The surface covered by this nanobody spans strands, neighbouring helices and several loops, including the proline-rich N-terminal stretch, of phosphinothricin N-acetyltransferase from Actinomycetes. All structures and effects on binding described here come from a model's predictions, and none is measured.

Target sequence: MPPRAPFRPRPLYKPLIAALDEAGVHSLVGVVALPNDASEALHRSLGFTHVGTMRELGHKFGKRIDCSYWQRMNPLPH

Starting nanobody: QVQLQESGGGLVQAGGSLRLSCAASGSISSFDTAGWYRQAPGKQRELVAAITAGGGTRYANSVKGRFTISRDNAANTVYLQMNSLKPEDTAVYYCNVIRYLSGGGAYNYWGQGTQVTVSS

Predicted starting complex, target first:
Amino acid sequence: MPPRAPFRPRPLYKPLIAALDEAGVHSLVGVVALPNDASEALHRSLGFTHVGTMRELGHKFGKRIDCSYWQRMNPLPH
Amino acid sequence: QVQLQESGGGLVQAGGSLRLSCAASGSISSFDTAGWYRQAPGKQRELVAAITAGGGTRYANSVKGRFTISRDNAANTVYLQMNSLKPEDTAVYYCNVIRYLSGGGAYNYWGQGTQVTVSS
């Protein structure tokens, strides 16, 4: 079931996640361009589970970019 | 898959300007929301500016009147024009995009970040 309301960014990442939960987003996947230890630590601290790393997924600027994938399921009835 | 790459950061004196770019690549032709967040050492990541697919914008109070977010859909790029920079604007700036999926999920993409340092 798609979200019904236009998404509006929140001042902090944690309130953003809460807004997506209230909007009925079932599964939230954070995608982090690597290297980015701060973003990975942030996702871990917010209850995301590391799913995997896709190697060399990006290009275009003469550089190959790995991406890590983090998943969080909406805990609210929806 | 969507990849985000920020550029345009650097060292600048207070009162100066910088323009950040976030180039998106991959299989997505549009985003529901794109924006810029920033994180200074020891602080939480906070929203700076956001733009929706319809062109609506939102700014943190601390940057209103100084920063302008814009979007070039043909180039899959989001820009942040930062004017009248202050030392308090010093942070790593992250590009962020959200894409809703028809199955009820969402992808929340984050770039690698670009350092902005404003010296007094």
């Amino acid at each position: 079931m798609p979200p019904r309301a236009p998404f509006r960014p929140r001042p902090l990442y944690k309130p953003l996640i809460a807004a997506l939960d209230e909007a009925g987003v079932h599964s939230l996947v954070g995608v982090v361009a690597l290297p980015n230890d701060a973003s990975e630590a942030l996702h871990r601290s917010l209850g995301f589970t590391h799913v995997g790393t896709m190697r060399e997924l990006g290009h275009k600027f003469g550089k190959r970019i790995d991406c890590s994938y983090w998943q969080r399921m909406n805990p609210l009835p929806h | 898959q969507v990849q985000l790459q920020e550029s345009g950061g650097g060292l600048v004196q207070a009162g100066g300007s910088l323009r950040l770019s976030c180039a998106a690549s991959g299989s997505i032709s549009s985003f529901d929301t794109a924006g810029w967040y920033r994180q200074a050492p020891g602080k939480q990541r906070e929203l700076v500016a956001a733009i929706t697919a319809g062109g609506g914008t939102r700014y943190a109070n601390s940057v209103k009147g100084r920063f302008t977010i814009s979007r070039d859909n043909a180039a899959n790029t989001v820009y942040l024009q930062m004017n009248s920079l202050k030392p308090e604007d010093t942070a790593v700036y992250y590009c962020n995009v959200i894409r809703y999926l028809s199955g009820g999920g969402a992808y929340n993409y984050w770039g690698q970040g670009t350092q902005v340092t404003v010296s007094s």

Residues are numbered sequentially along each chain, without an antibody numbering scheme. Every substitution is in the binder, and each candidate is compared with the working design, the best so far. At first that is the starting nanobody, which the model cannot place reliably on the target.

## Candidate 1

Problem: What follows from G to Y at position 104 and N to Y at position 108, both in CDR3?

Solution: The candidate is a poorer predicted binder and is dropped. Neither version has a reliable pose, so contacts cannot explain why.

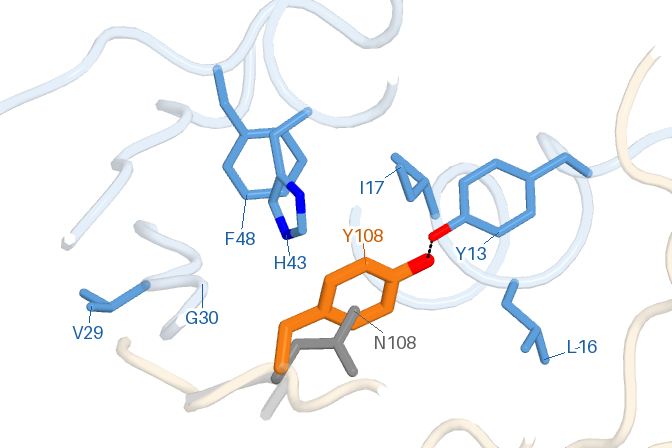
N to Y at position 108 near target Y13, L16 and V29, with the old side chain gray, the new one orange and target residues blue. Each close-up shows one of several predicted models, with close polar atoms joined by dashes; a bond that most other predictions lack is treated as absent in the text.

## Candidate 2

Problem: What about R to Y at position 58 in CDR2, with G to E at position 104?

Solution: The prediction is essentially unchanged. Removing a positive charge and adding a negative one leaves the placement uncertain, and neither is kept.

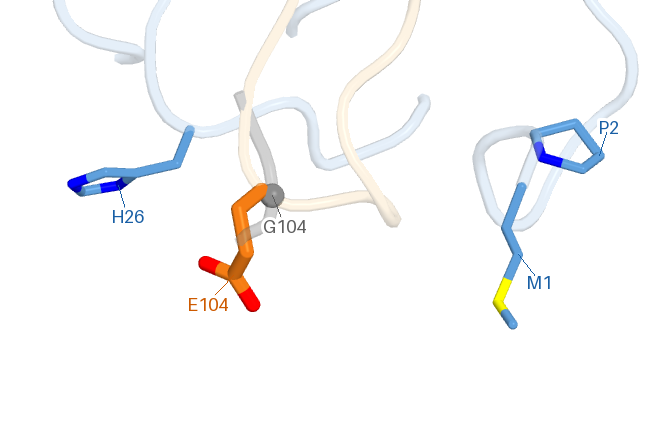
G to E at position 104, with target M1, P2 and H26.

## Candidate 3

Problem: How does G to I at position 104 fare alone?

Solution: The predicted effect is neutral. Isoleucine only grazes target H26 and S27, and the starting sequence remains the working design.

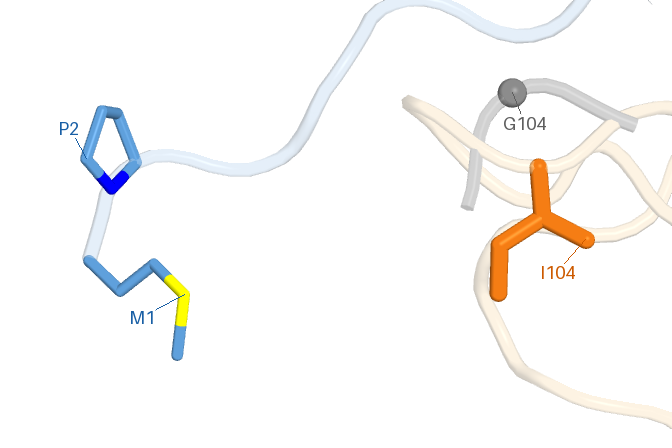
G to I at position 104, with target M1 and P2.

## Candidate 4

Problem: What do G to N at position 105 and N to F at position 108 do in CDR3?

Solution: The modelled interface improves greatly, and both are carried forward. A defined pose appears, with binder F108 nestled among target Y13, L16, L20 and L28 and its backbone hydrogen-bonded to that of V29 and V31. Binder N105 hydrogen-bonds to target S27, including its backbone. CDR3 thus pairs with a target strand while covering a hydrophobic patch, though this candidate cannot divide the credit between its substitutions.

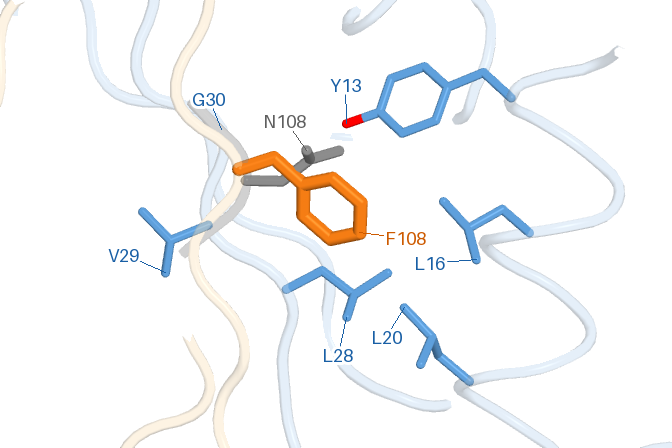
N to F at position 108, with target Y13, L16, L20 and L28.

## Candidate 5

Problem: What comes of D to W at position 32 in CDR1, with A to L at position 106 in CDR3?

Solution: This is a better predicted binder and becomes the working design. Binder D32 had no lasting contact, whereas tryptophan rests against target P3 and F7. Leucine keeps alanine's backbone bonds to target S27 and V29 and also reaches L20, V25 and L28. Binder G104 and W110 gain hydrogen bonds to target S27 and H43 respectively, while binder Y100 leaves target L20. Either substitution could help by burying nonpolar surface.

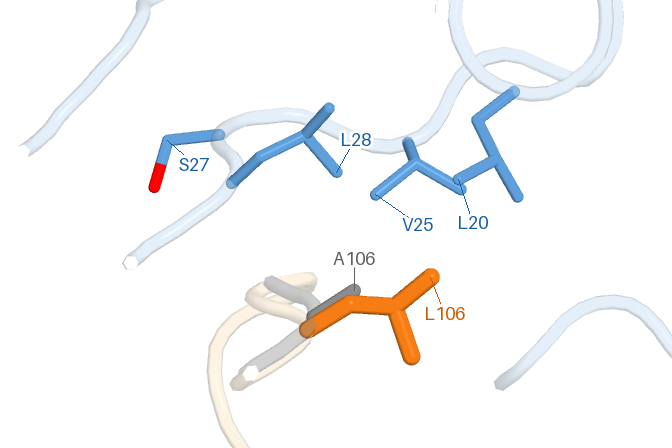
A to L at position 106, with target L20, V25 and L28.

## Candidate 6

Problem: Does I to V at position 98 in CDR3 matter?

Solution: The modelled interface holds level, and isoleucine stays. It only brushed target L16, so valine's lack of a lasting contact probably costs little.

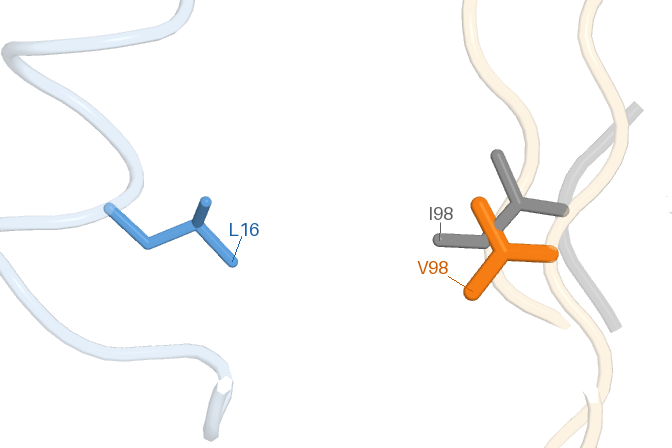
I to V at position 98, with target L16.

## Candidate 7

Problem: What is the effect of L to G at position 106?

Solution: The predicted effect is strongly negative, so leucine stays. Glycine retains the backbone bonds to target S27 and V29 but loses the packing against L20, V25 and L28, and binder G104 loses its bond to target S27. Lost hydrophobic contact and a floppier backbone may both contribute.

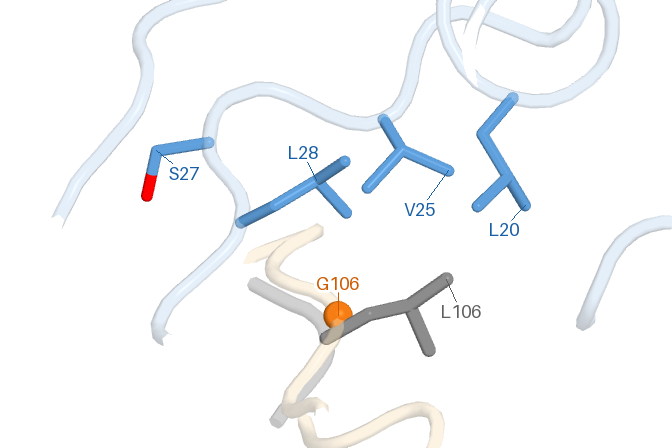
L to G at position 106, with target L20, V25 and L28.

## Candidate 8

Problem: What happens with F to N at position 108?

Solution: The candidate is expected to be a much weaker binder and is discarded. Without the ring against target Y13, L16, L20 and L28, no reliable pose remains. This reversal isolates binder F108 and suggests that a small polar amide cannot anchor the loop in such a greasy site.

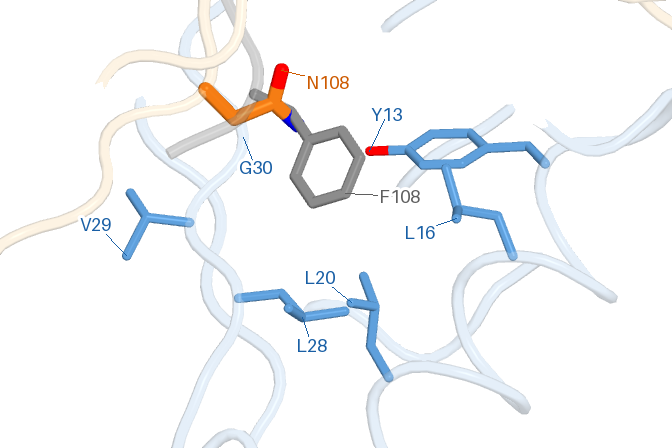
F to N at position 108, overlaid on the working design's pose, with target Y13, L16, L20 and L28.

## Candidate 9

Problem: How does Y to L at position 107 in CDR3 compare?

Solution: Predicted binding is about the same, and tyrosine is retained. Both side chains lie against target V29, so an aromatic ring seems optional here.

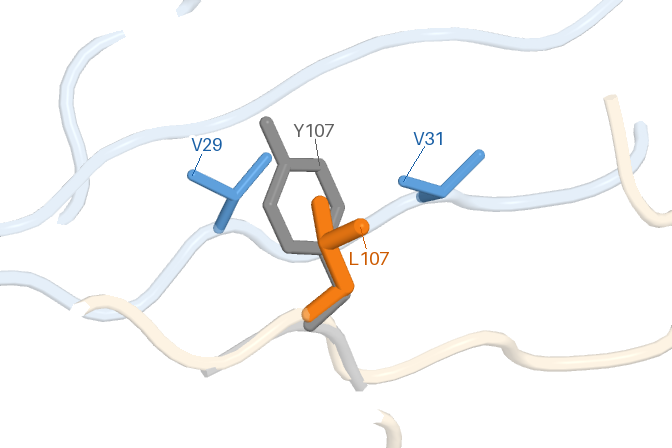
Y to L at position 107, with target V29 and V31.

## Candidate 10

Problem: What results from G to S at position 104 with Y to V at position 109, also in CDR3?

Solution: The modelled interface deteriorates sharply, and both are dropped. Binder G104 had backbone bonds to target H26 and S27, and binder Y109 covered target V31. The pose is now uncertain, and this pair alone cannot show which substitution is responsible.

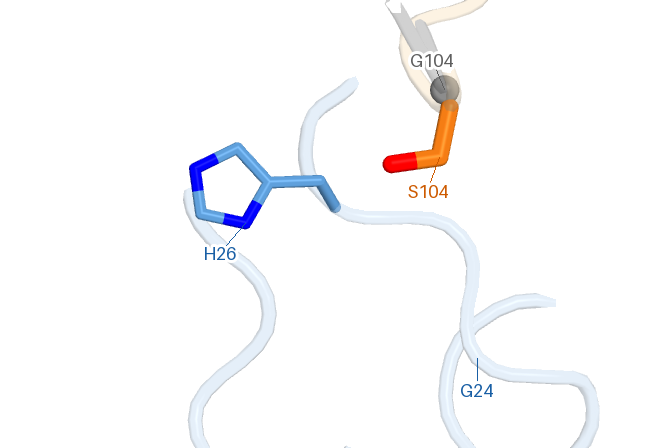
G to S at position 104, with target G24 and H26.

## Candidate 11

Problem: And if G to S at position 104 comes with Y to F at position 107?

Solution: The prediction barely moves, and neither is adopted. Serine keeps the backbone bond to target H26, though not to S27, and phenylalanine still meets target V29. Serine's tolerance here casts suspicion on binder V109 in candidate 10.

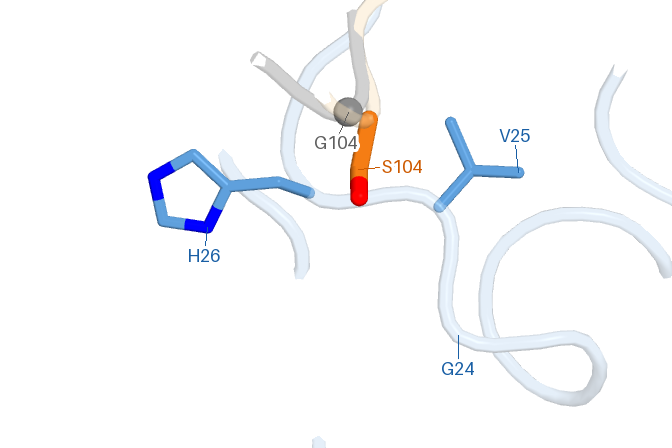
G to S at position 104, with target G24, V25 and H26.

## Candidate 12

Problem: What do N to T at position 105 and Y to L at position 109 change?

Solution: The predicted effect is neutral, leaving the working design in place. Threonine preserves the hydrogen bond to target S27 and adds contact with V29. Leucine covers target V31 as tyrosine did, so each appears able to fill its predecessor's role.

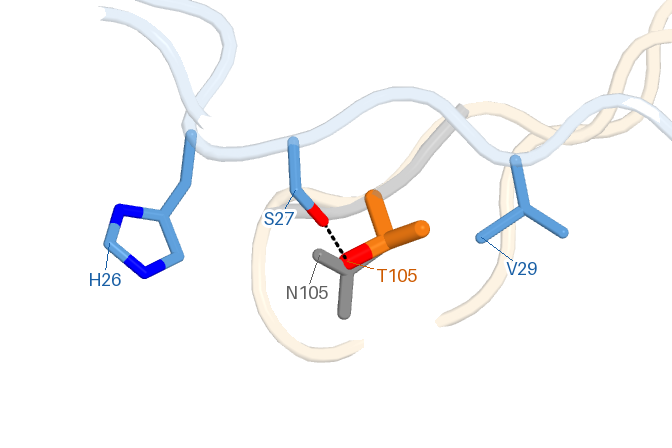
N to T at position 105, with target H26, S27 and V29.

## Candidate 13

Problem: How does G to L at position 104 perform?

Solution: It gives a poorer predicted binder and is set aside. Leucine keeps both backbone bonds, to target H26 and S27, and adds packing on H26, so the contacts do not account for the decline.

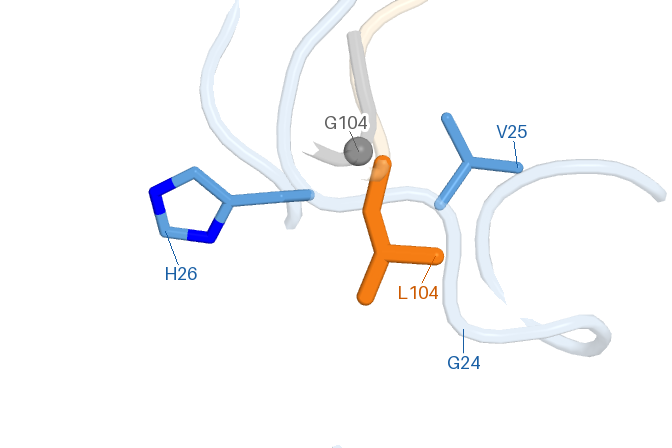
G to L at position 104, with target G24, V25 and H26.

## Candidate 14

Problem: What follows from L to Q at position 106 with Y to V at position 109?

Solution: A much weaker binder is expected, and neither is kept. The model no longer settles on a pose. Polar glutamine plausibly suits target L20, V25 and L28 poorly, but binder V109, which may be too short to cover target V31 well, also featured in candidate 10. Either could be responsible.

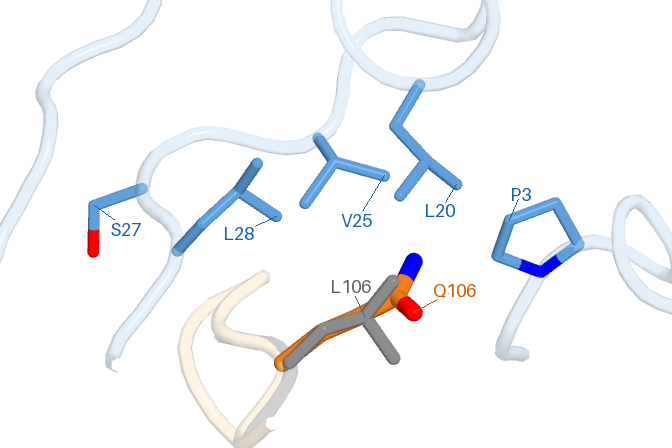
L to Q at position 106, with target L20, V25 and L28.

## Candidate 15

Problem: What about G to P at position 104 with Y to L at position 107?

Solution: The predicted effect is strongly negative, and the pair is dropped. Binder L107 still meets target V29 and was neutral alone, which implicates proline. Proline packs on target H26 and keeps that backbone bond but loses the one to S27. Serine lost it too without penalty, so proline's rigid backbone is the likelier cause.

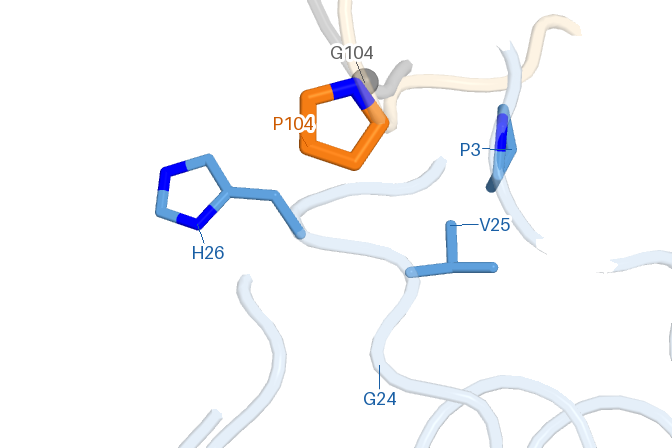
G to P at position 104, with target P3, G24, V25 and H26.

## Candidate 16

Problem: How does A to P at position 53 in CDR2 combine with F to N at position 108?

Solution: The candidate is a far poorer predicted binder and is discarded. Binder A53 had no lasting contact, and the pose dissolves just as it did with N108 alone. Losing the phenylalanine anchor is explanation enough, leaving proline's own effect unknown.

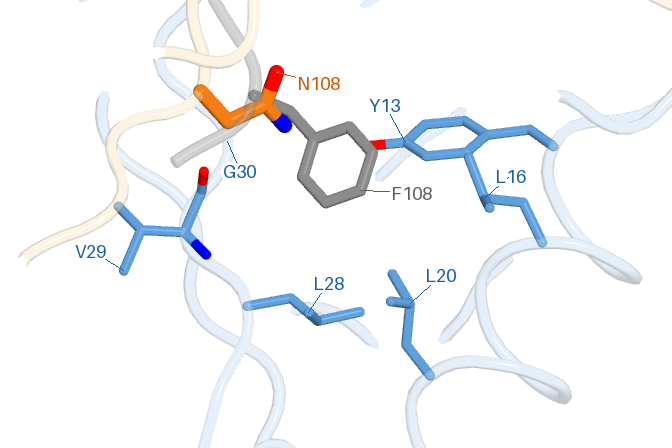
F to N at position 108, overlaid on the working design's pose, with target Y13, L16, L20 and L28.

## Candidate 17

Problem: What does G to R at position 104 do?

Solution: Predicted binding stays level, and glycine is retained. Arginine keeps the backbone bond to target H26, loses that to S27 and hydrogen-bonds to the backbone of G24. Since this long side chain is tolerated, size alone cannot explain leucine's result.

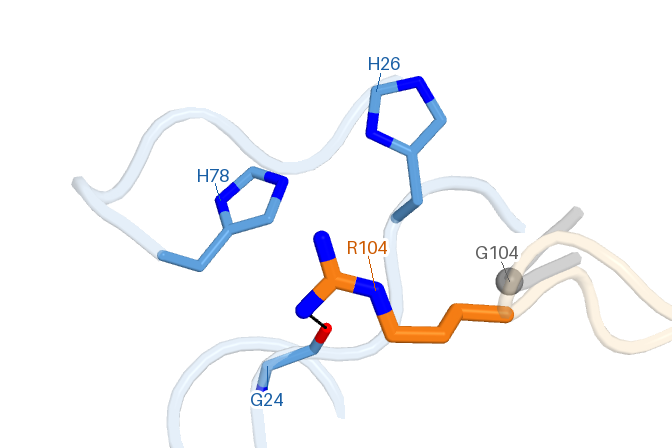
G to R at position 104, with target G24, H26 and H78.

## Candidate 18

Problem: What is the result of N to G at position 105 with F to A at position 108?

Solution: The modelled interface deteriorates greatly, and both are rejected. Glycine loses the hydrogen bond to target S27. Alanine keeps the backbone bonds to target V29 and V31 but no longer packs against Y13, L16, L20 and L28. Candidate 8 suggests that the missing ring matters, although glycine may contribute.

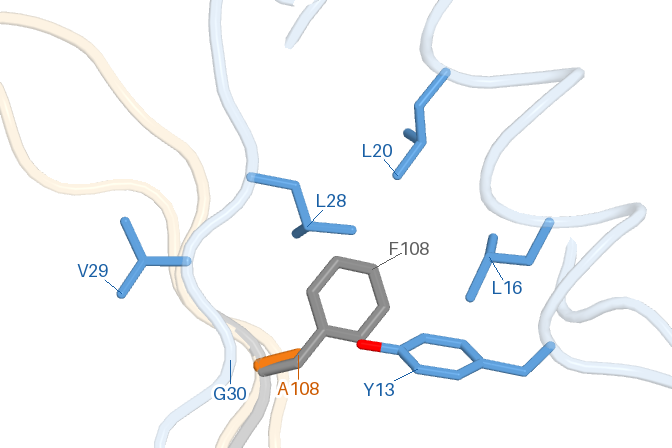
F to A at position 108, with target Y13, L16, L20 and L28.

## Candidate 19

Problem: What does A to V at position 34 in CDR1 bring?

Solution: The candidate is expected to be a stronger binder, and valine is kept. Neither side chain makes lasting contact with the target. Elsewhere, binder S25, Y37 and Y107 gain packing on target K60, Y13 and V31 respectively, while binder W32 leaves target F7 and binder L106 leaves target V25. Valine may act indirectly through the nanobody's own packing, but the contacts do not establish this.

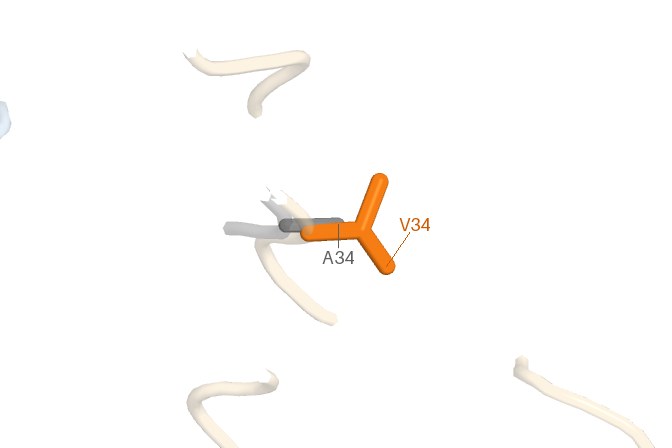
A to V at position 34, with no target residue near enough to be drawn.

## The resulting design

Candidate 19 is the best overall, a far better predicted binder than the start, with a confidently modelled interface. It carries W32, V34, N105, L106 and F108.

Final sequence: QVQLQESGGGLVQAGGSLRLSCAASGSISSFWTVGWYRQAPGKQRELVAAITAGGGTRYANSVKGRFTISRDNAANTVYLQMNSLKPEDTAVYYCNVIRYLSGGNLYFYWGQGTQVTVSS

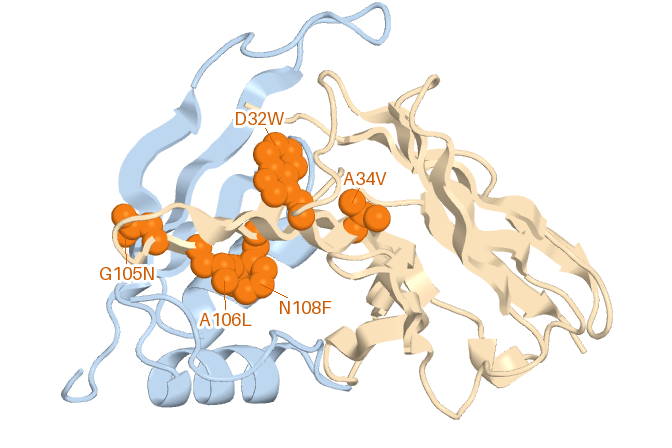
The final complex, with the target pale blue, the binder pale orange and side chains that differ from the start as orange spheres.

The predictions favor a binder whose backbone, from position 104 to 110, pairs with the target between H26 and A33, with hydrophobic side chains anchoring it. The clearest preferences are phenylalanine at binder position 108, against target Y13, L16, L20 and L28, and leucine at 106, against target L20 and L28.

Around these anchors, the model accepts asparagine or threonine at binder position 105 to bond with target S27, tyrosine, phenylalanine or leucine at 107 against target V29, and tyrosine or leucine at 109 against target V31. Glycine suffices at 104, and valine is favored at 34. Binder Y100 on the target's N-terminus, and framework R45 and W110 on target S39 and H43 respectively, extend the modelled interface, although they were never varied.

The predictions argue against small or polar replacements at binder positions 106 and 108, leucine or proline at 104, and probably valine at 109, which was only tried in pairs.